Side-chain edits in a minibinder against an Oceanospirillum LPP20-like protein

The target was the lipoprotein LPP20-like domain-containing protein from Oceanospirillum, possibly a single domain of it.

Target sequence: MKKHLLSTAALTSVLVLGLSACSSTPEEEQVAVPTYPSWIDKPVVADGIAESACVSSSGNMTLDKKRATANARAMIAQSIESRIKAMDKTYQRVTESEQEMTSGSTFESVSKQVTEQNLRGTKVLESGYFKINDKNQYCVMVGFGQQETKAIFDNAMNAAKAEMSPTSERAMYEEFRAYKAQQEMEESLR

Starting binder sequence: NSSSPPLGNPPIIEIIILTIQIYKLERKIEKLESSGDDSEEKQRRIRRYKRAKRRLRRILRELLQ

Predicted complex (target, then binder):
């Protein structure tokens, strides 16, 4: 009977289960280690936003998928709201003023765009039944990728530029991109 | 971009907000610098906004890597 092995097949699973790095001594019987993919605990998608959720198995896979998907999408919305609030506090701190806030129209536009992408643009990226804590659960990961996040960025910048001139929106974006490239070049000289 | 990509959720919301915050600070600095008033209070405010902009730029650079 094989124990907890780091076999060639386990090497692939280790990339998925990177959370167990601290249990380096292979014991003969560790049975409390969960056997589920890492995207359940650490959802991630390249150049995008992802969240996961699990629900107890009801015996109806269609219902379980619908419930888990709704929960994962709710977690996306909650995560983004929390991150926006944190950025507002950062702005207050660096400007040394509680009266200096991110524009309300900017916050509202980003939140609205994320909500719209969450409803229309998030996809179920991973799904399935897994045994977690001795219970069968249906888990999903939902997210949106680079195209959707670029759309959120563009619309948020357009809202911010509405306080300026509409005719300069593209020019301002290109200036920002050029500014970033210049800053990276200056840093590479260090 | 060197050895491996980051495994966490990318900080796209933070990047968007920081970009806008830096832009607003640049506008405030330009307005103050163009006013023609050389009061010490104005100069202190300009220095404060420039410090804030540098701090936000550093955060943005760290997120864009």
């Amino acid at each position: 009977m094989k124990k907890h092995l780091l076999s060639t097949a386990a090497l692939t699973s280790v990339l998925v289960l990177g959370l167990s790095a601290c249990s380096s001594t292979p014991e003969e019987e560790q049975v409390a280690v969960p056997t589920y993919p890492s995207w359940i605990d650490k959802p991630v998608v390249a150049d995008g936003i992802a969240e996961s959720a699990c629900v107890s198995s009801s015996g109806n896979m269609t219902l379980d998928k619908k419930r888990a998907t709704a929960n994962a999408r709710a977690m996306i919305a909650q995560s983004i709201e929390s991150r926006i609030k944190a950025m507002d506090k950062t702005y207050q701190r660096v400007t040394e003023s509680e009266q200096e806030m991110t524009s309300g129209s900017t916050f509202e536009s980003v939140s609205k765009q994320v909500t719209e992408q969450n409803l229309r643009g998030t996809k179920v990226l991973e799904s399935g039944y897994f045994k977690i804590n001795d219970k069968n659960q249906y888990c999903v990961m939902v997210g949106f990728g680079q195209q959707e996040t670029k759309a959120i960025f563009d619309n948020a910048m357009n809202a911010a530029k509405a306080e300026m001139s509409p005719t300069s929106e593209r020019a301002m974006y290109e200036e920002f991109r050029a500014y970033k490239a210049q800053q990276e070049m200056e840093e590479s000289l260090r | 971009n060197s050895s491996s990509p980051p495994l966490g959720n990318p900080p796209i919301i933070e990047i968007i907000i920081l970009t806008i915050q830096i832009y607003k600070l640049e506008r405030k600095i330009e307005k103050l610098e163009s006013s023609g008033d050389d009061s010490e209070e104005k100069q202190r405010r300009i220095r404060r906004y420039k410090r804030a902009k540098r701090r936000l730029r550093r955060i943005l650079r760290e997120l864009l890597q």

All structures and binding outcomes described here were predicted, and no affinity measurement supports them.

The first round put asparagine in place of Glu14 in the first helix of the starting binder, the initial parent, and predicted binding was reduced. Glu14 had formed a salt bridge with target Arg83 and touched Met87. Asparagine kept only the Met87 contact and the binder shifted, suggesting that the charge pair mattered.

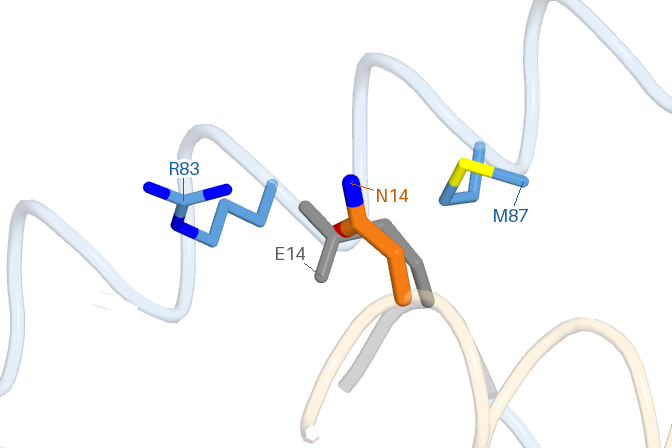
Asparagine in place of binder Glu14 beside target Arg83 and Met87, with the old side chain gray, the new one orange and target residues blue. Throughout, dashed lines are the polar contacts of just the one model drawn; a bond that most other predictions lack is treated as absent in the text.

Aspartate in place of Arg51, in the binder's second helix, left predicted binding about the same. The salt bridge to target Glu96 disappeared and the binder moved, so this pairing appeared dispensable. The parent was retained.

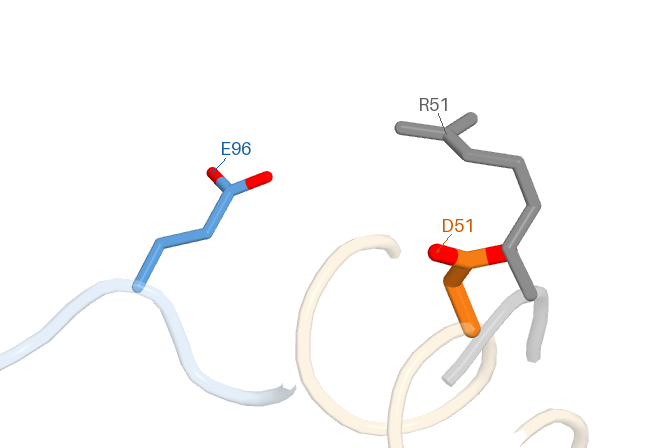
Aspartate in place of binder Arg51, with target Glu96.

With isoleucine in place of Arg57, also in the second helix, predicted binding was essentially unchanged, and the edit was not kept. Neither side chain made a lasting contact with the target.

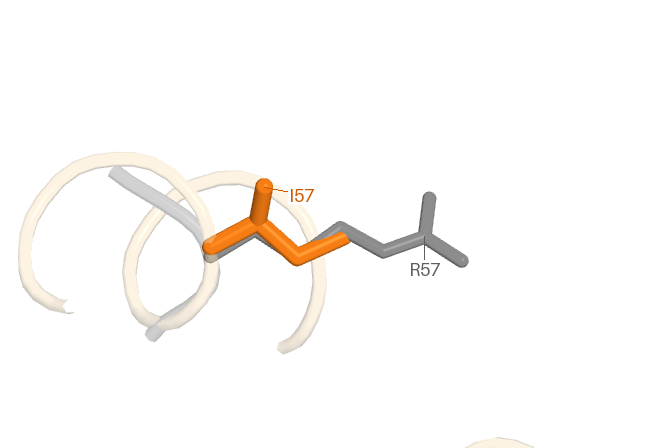
Isoleucine in place of binder Arg57, with the old binder overlaid on the new pose and no target residue close enough to show.

Glutamine in place of binder Glu14 gave a predicted loss. It still touched target Arg83 and Met87, but a hydrogen bond to Arg83 replaced the salt bridge. Because glutamine is about the size of glutamate, this result and that for asparagine pointed to the negative charge as the useful feature.

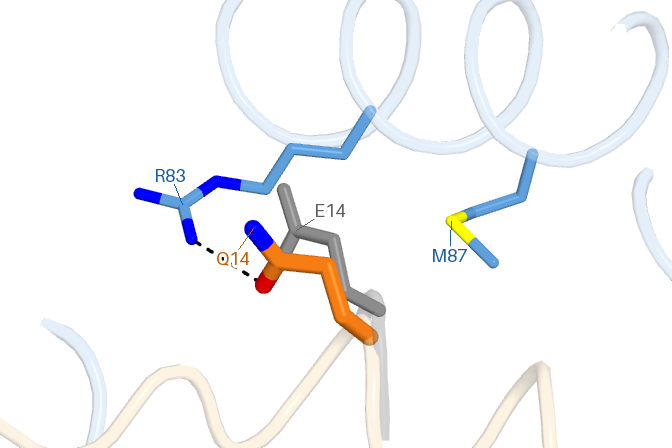
Glutamine in place of binder Glu14, with target Arg83 and Met87.

The design with phenylalanine in place of Ile13, in the first helix, was expected to be a weaker binder. Isoleucine had nestled among target Ile49, Ile80, Arg83 and Ile84. The ring exchanged Arg83 and Ile84 for Val114 and Ile152, and the pose changed, perhaps because this largely hydrophobic site could not easily accept the bulk.

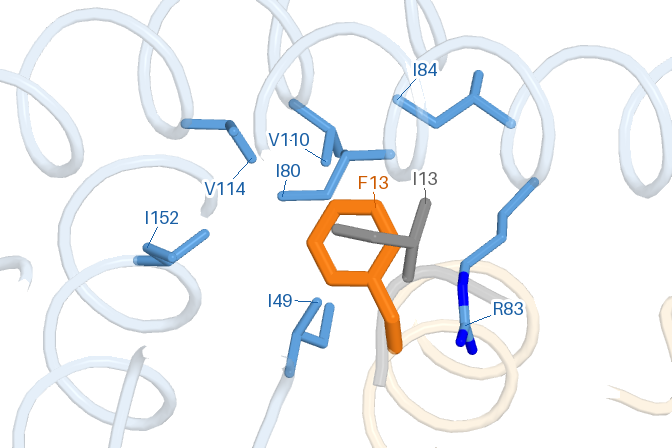
Phenylalanine in place of binder Ile13, among target Ile49, Ile80, Arg83, Ile84, Val114 and Ile152.

Glycine in place of Ala52, in the second helix, improved predicted binding, and this design became the parent. Alanine had rested against target Val94 and Thr95, which glycine only grazed. The binder repositioned: its Arg55 gained a hydrogen bond to the backbone of target Val94, its Ile59 reached the same valine, and its Lys24 bonded to target Ser105, while its Gln21 lost hydrogen bonds. Removing the methyl group may have let the helices settle more favorably.

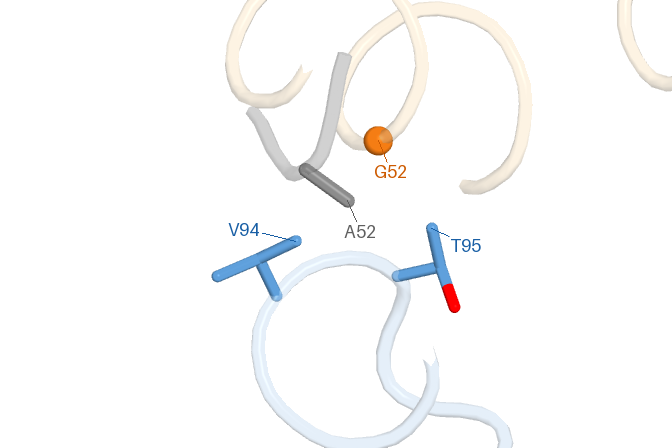
Glycine in place of binder Ala52, with target Val94 and Thr95.

Arginine in place of Lys24, in the first helix, reduced predicted binding relative to the new parent. Lysine had hydrogen-bonded to target Ser105 and Thr106, lain against Ala160 and Met164, and formed a salt bridge with Glu163. Arginine held only Ser105 in an altered pose, so keeping the charge did not preserve the network.

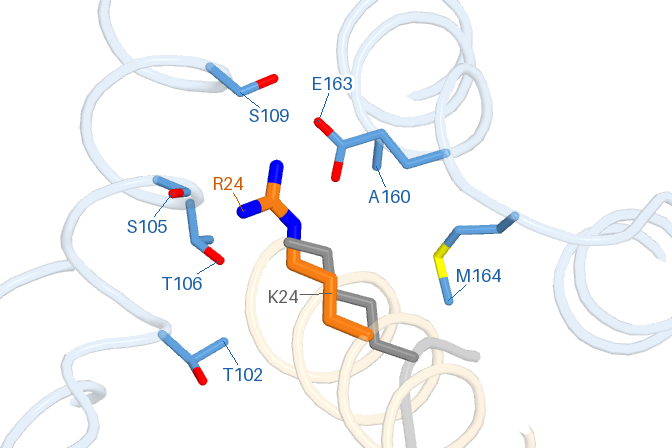
Arginine in place of binder Lys24, with target Ser105, Thr106, Ala160, Glu163 and Met164.

Tyrosine in place of Ile12, early in the first helix, brought a predicted loss. Isoleucine had touched target Gly48, Ile49 and Thr149. Tyrosine added a hydrogen bond to target Asp47 but gave up Ile49, and the new polar contact apparently did not compensate for the altered packing.

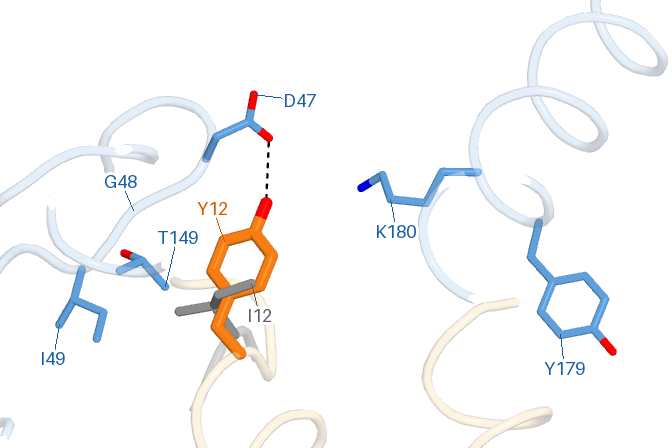
Tyrosine in place of binder Ile12, with target Asp47, Gly48, Ile49 and Thr149.

The next round put tyrosine in place of Glu26, in the first helix, and predicted binding fell. Glutamate had sat near the like charge of target Glu175, whereas tyrosine only brushed Ser168. Removing a repulsion should ordinarily help, and the contacts offered no clear explanation.

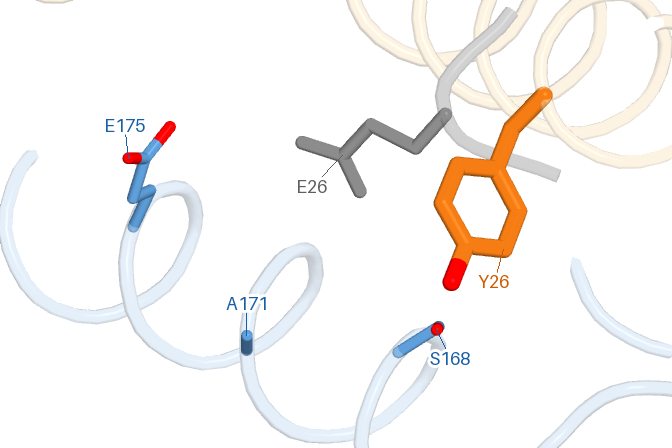
Tyrosine in place of binder Glu26, with target Ser168, Ala171 and Glu175.

Glutamate in place of Gln21, in the first helix, produced a predicted gain and joined Gly52 in the parent. Glutamine had lain against target Tyr91, Ser103 and Thr106. Glutamate formed hydrogen bonds with Tyr91 and Thr106 and also touched Phe107. A carboxylate is a good acceptor for hydroxyl groups, which plausibly accounted for the gain.

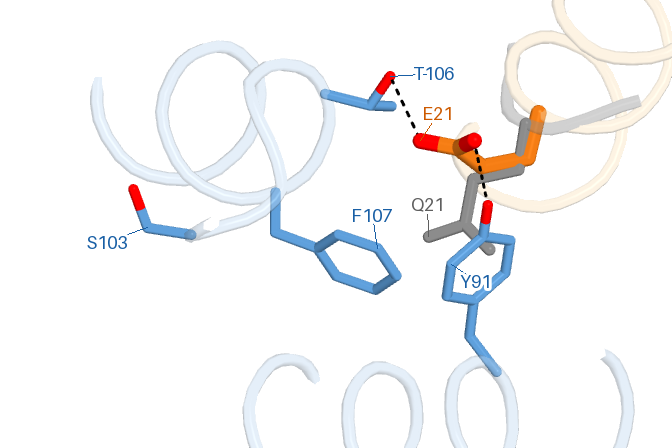
Glutamate in place of binder Gln21, with target Tyr91, Ser103, Thr106 and Phe107.

Arginine in place of Lys24 was tried again on this parent and left predicted binding about level, so lysine stayed. This time arginine reproduced lysine's contacts, including the salt bridge to target Glu163. The contrast with the earlier round suggested that arginine was tolerated when the surrounding interface let it maintain that network.

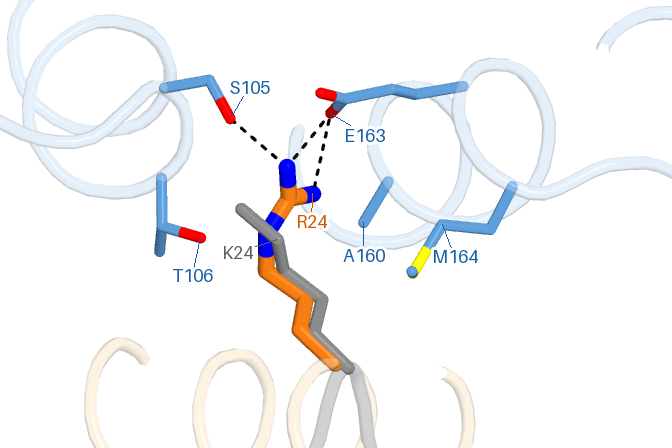
Arginine in place of binder Lys24, beside target Ser105, Thr106, Ala160, Glu163 and Met164.

Glutamate in place of Lys24 was expected to make a weaker binder. The hydrogen bonds and salt bridge gave way to glancing contact with target Thr106 and Ala160, and the binder moved. Repulsion from target Glu163 may have added to the cost.

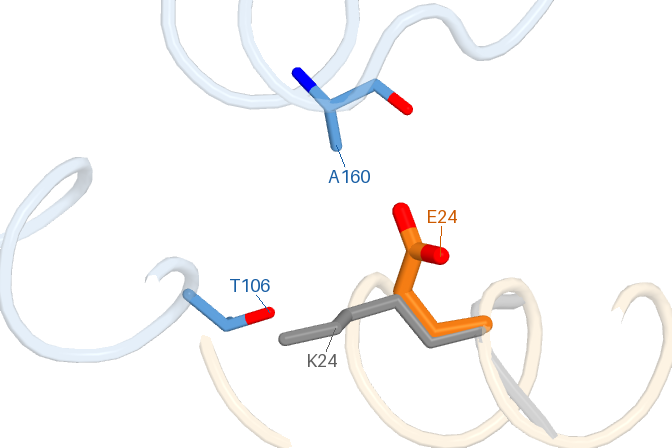
Glutamate in place of binder Lys24 near target Thr106 and Ala160, with the old binder overlaid on the new pose.

Arginine in place of binder Glu21 caused a large predicted loss. It stayed against target Tyr91 and Phe107 and found a salt bridge with Asp88, but lacked glutamate's hydrogen bonds to Tyr91 and Thr106. The site seemed to need an acceptor for those hydroxyls more than a new charge pair.

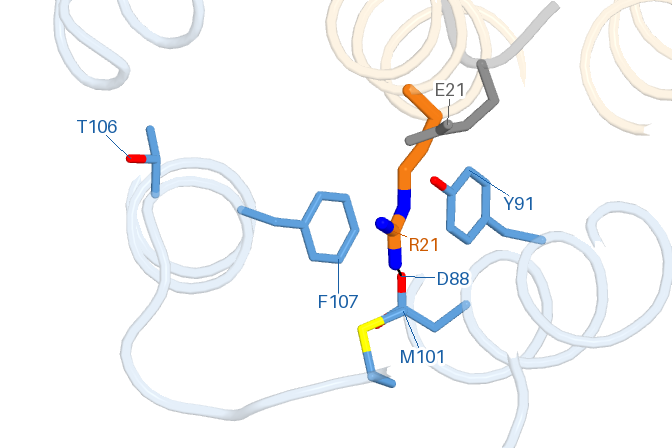
Arginine in place of binder Glu21, with target Asp88, Tyr91, Thr106 and Phe107.

With proline in place of binder Lys24, predicted binding was sharply reduced. Proline made no stable target contact, the pose changed, and binder Glu21 lost its hydrogen bonds to target Tyr91 and Thr106. Proline lacks the amide hydrogen that supports a helix, so local distortion may have spread the damage.

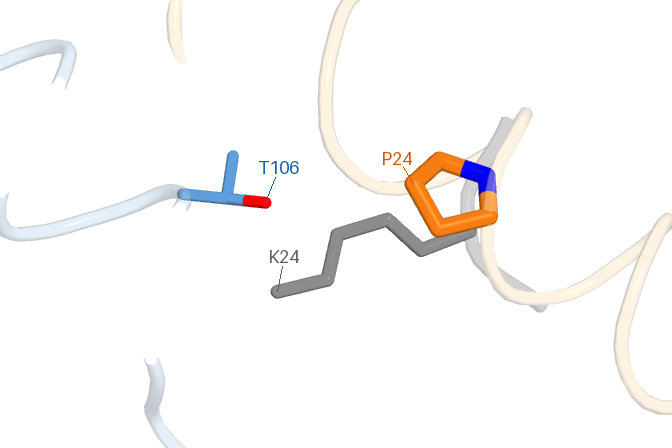
Proline in place of binder Lys24 near target Thr106, with the old binder overlaid on the new pose.

Lysine in place of Gly8, in the loop before the first helix, made no appreciable difference to predicted binding and was not carried forward. Both residues merely skimmed target Val44, consistent with a peripheral position.

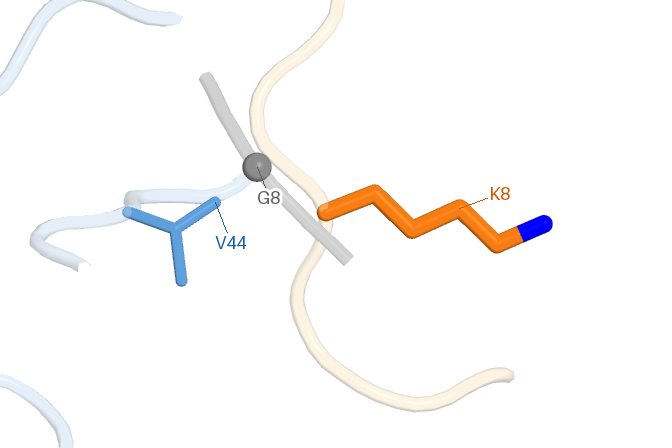
Lysine in place of binder Gly8 near target Val44, with the old binder overlaid on the new pose.

Lysine in place of Ile20, in the first helix, greatly reduced predicted binding. Isoleucine had fitted against target Thr106, Phe153, Ala156 and Met157. Lysine retained only Thr106 and the binder shifted, probably because burying a charge in this mostly nonpolar patch was costly.

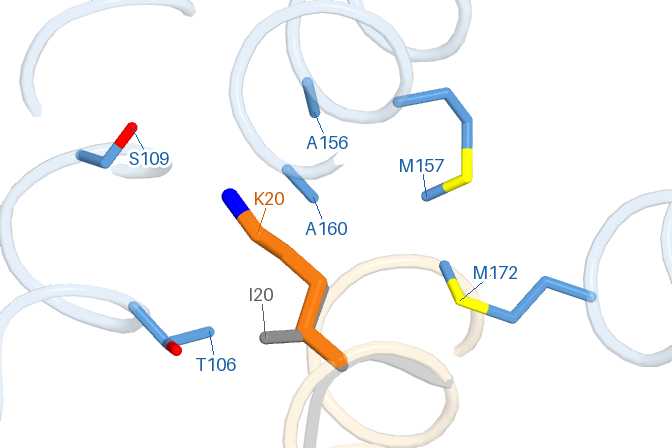
Lysine in place of binder Ile20 near target Thr106, Ala156 and Met157, with the old binder overlaid on the new pose.

Valine in place of Ile20 improved predicted binding and was adopted into the parent. Although smaller by a carbon, valine touched the same target residues. Nearby, binder Ile12, Ile13 and Ile16 gained contacts with target Asp47, Val110 and Thr149, respectively, while Ile13 lost target Ile80. The smaller side chain may have allowed the helix to seat better.

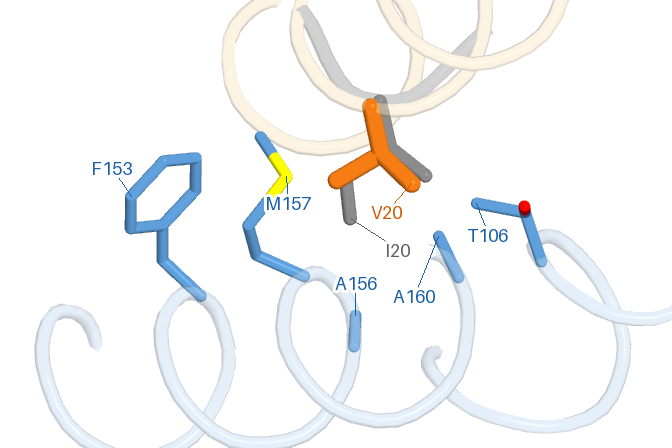
Valine in place of binder Ile20, with target Thr106, Phe153, Ala156 and Met157.

The design with methionine in place of Val20 was expected to be a much weaker binder, and valine was retained. Methionine lost target Phe153 and reached Met172, and the contacts just gained by binder Ile12, Ile13 and Ile16 disappeared. Hydrophobicity alone thus appeared insufficient, with length and shape also counting.

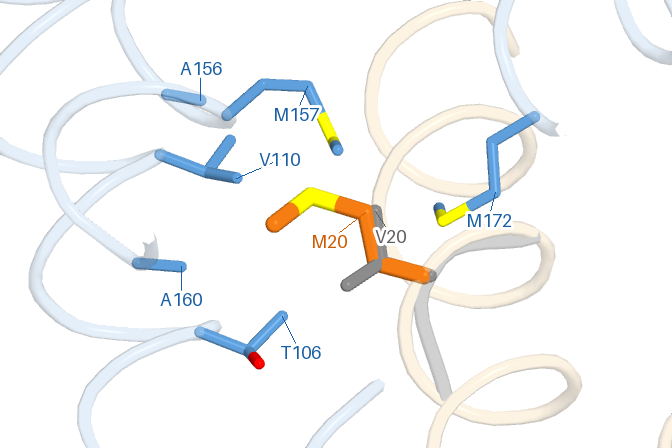
Methionine in place of binder Val20 near target Thr106, Ala156, Met157 and Met172, with the old binder overlaid on the new pose.

The best design carried glycine in place of Ala52, glutamate in place of Gln21 and valine in place of Ile20. Its predicted binding was greatly improved over the start, and its interface was modelled with confidence.

Final binder sequence: NSSSPPLGNPPIIEIIILTVEIYKLERKIEKLESSGDDSEEKQRRIRRYKRGKRRLRRILRELLQ

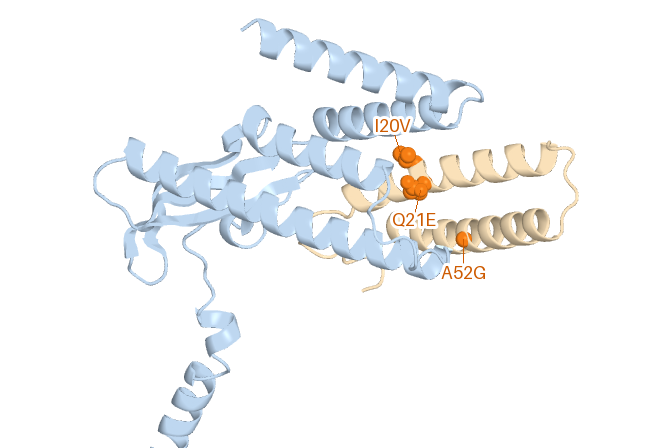
The final complex, with the target pale blue, the binder pale orange and the side chains that differ from the start as orange spheres.

Overall, the predictions favored a first helix with an aliphatic face: binder Ile12 against target Thr149, Ile13 against Ile49, Ile84 and Val110, and a small branched residue at position 20 against Phe153, Ala156 and Met157. Binder Ile16, Ile17 and Leu18 extended this face but were not edited. Around it, the predictions favored glutamate at binder position 14 for target Arg83, glutamate at 21 for the hydroxyls of target Tyr91 and Thr106, and lysine at 24 for target Ser105, Thr106 and Glu163. On the second helix, glycine was preferred to alanine at 52, with binder Arg55, Leu56 and Ile59 gathered around target Val94.

The predictions disfavored the aromatic residues tried at binder positions 12, 13 and 26, neutral amides at 14, long or charged side chains at 20, arginine at 21, and glutamate or proline at 24. Arginine at 24 was acceptable only in the design where it kept lysine's contacts, and the edits tried at 8, 51 and 57 made little difference.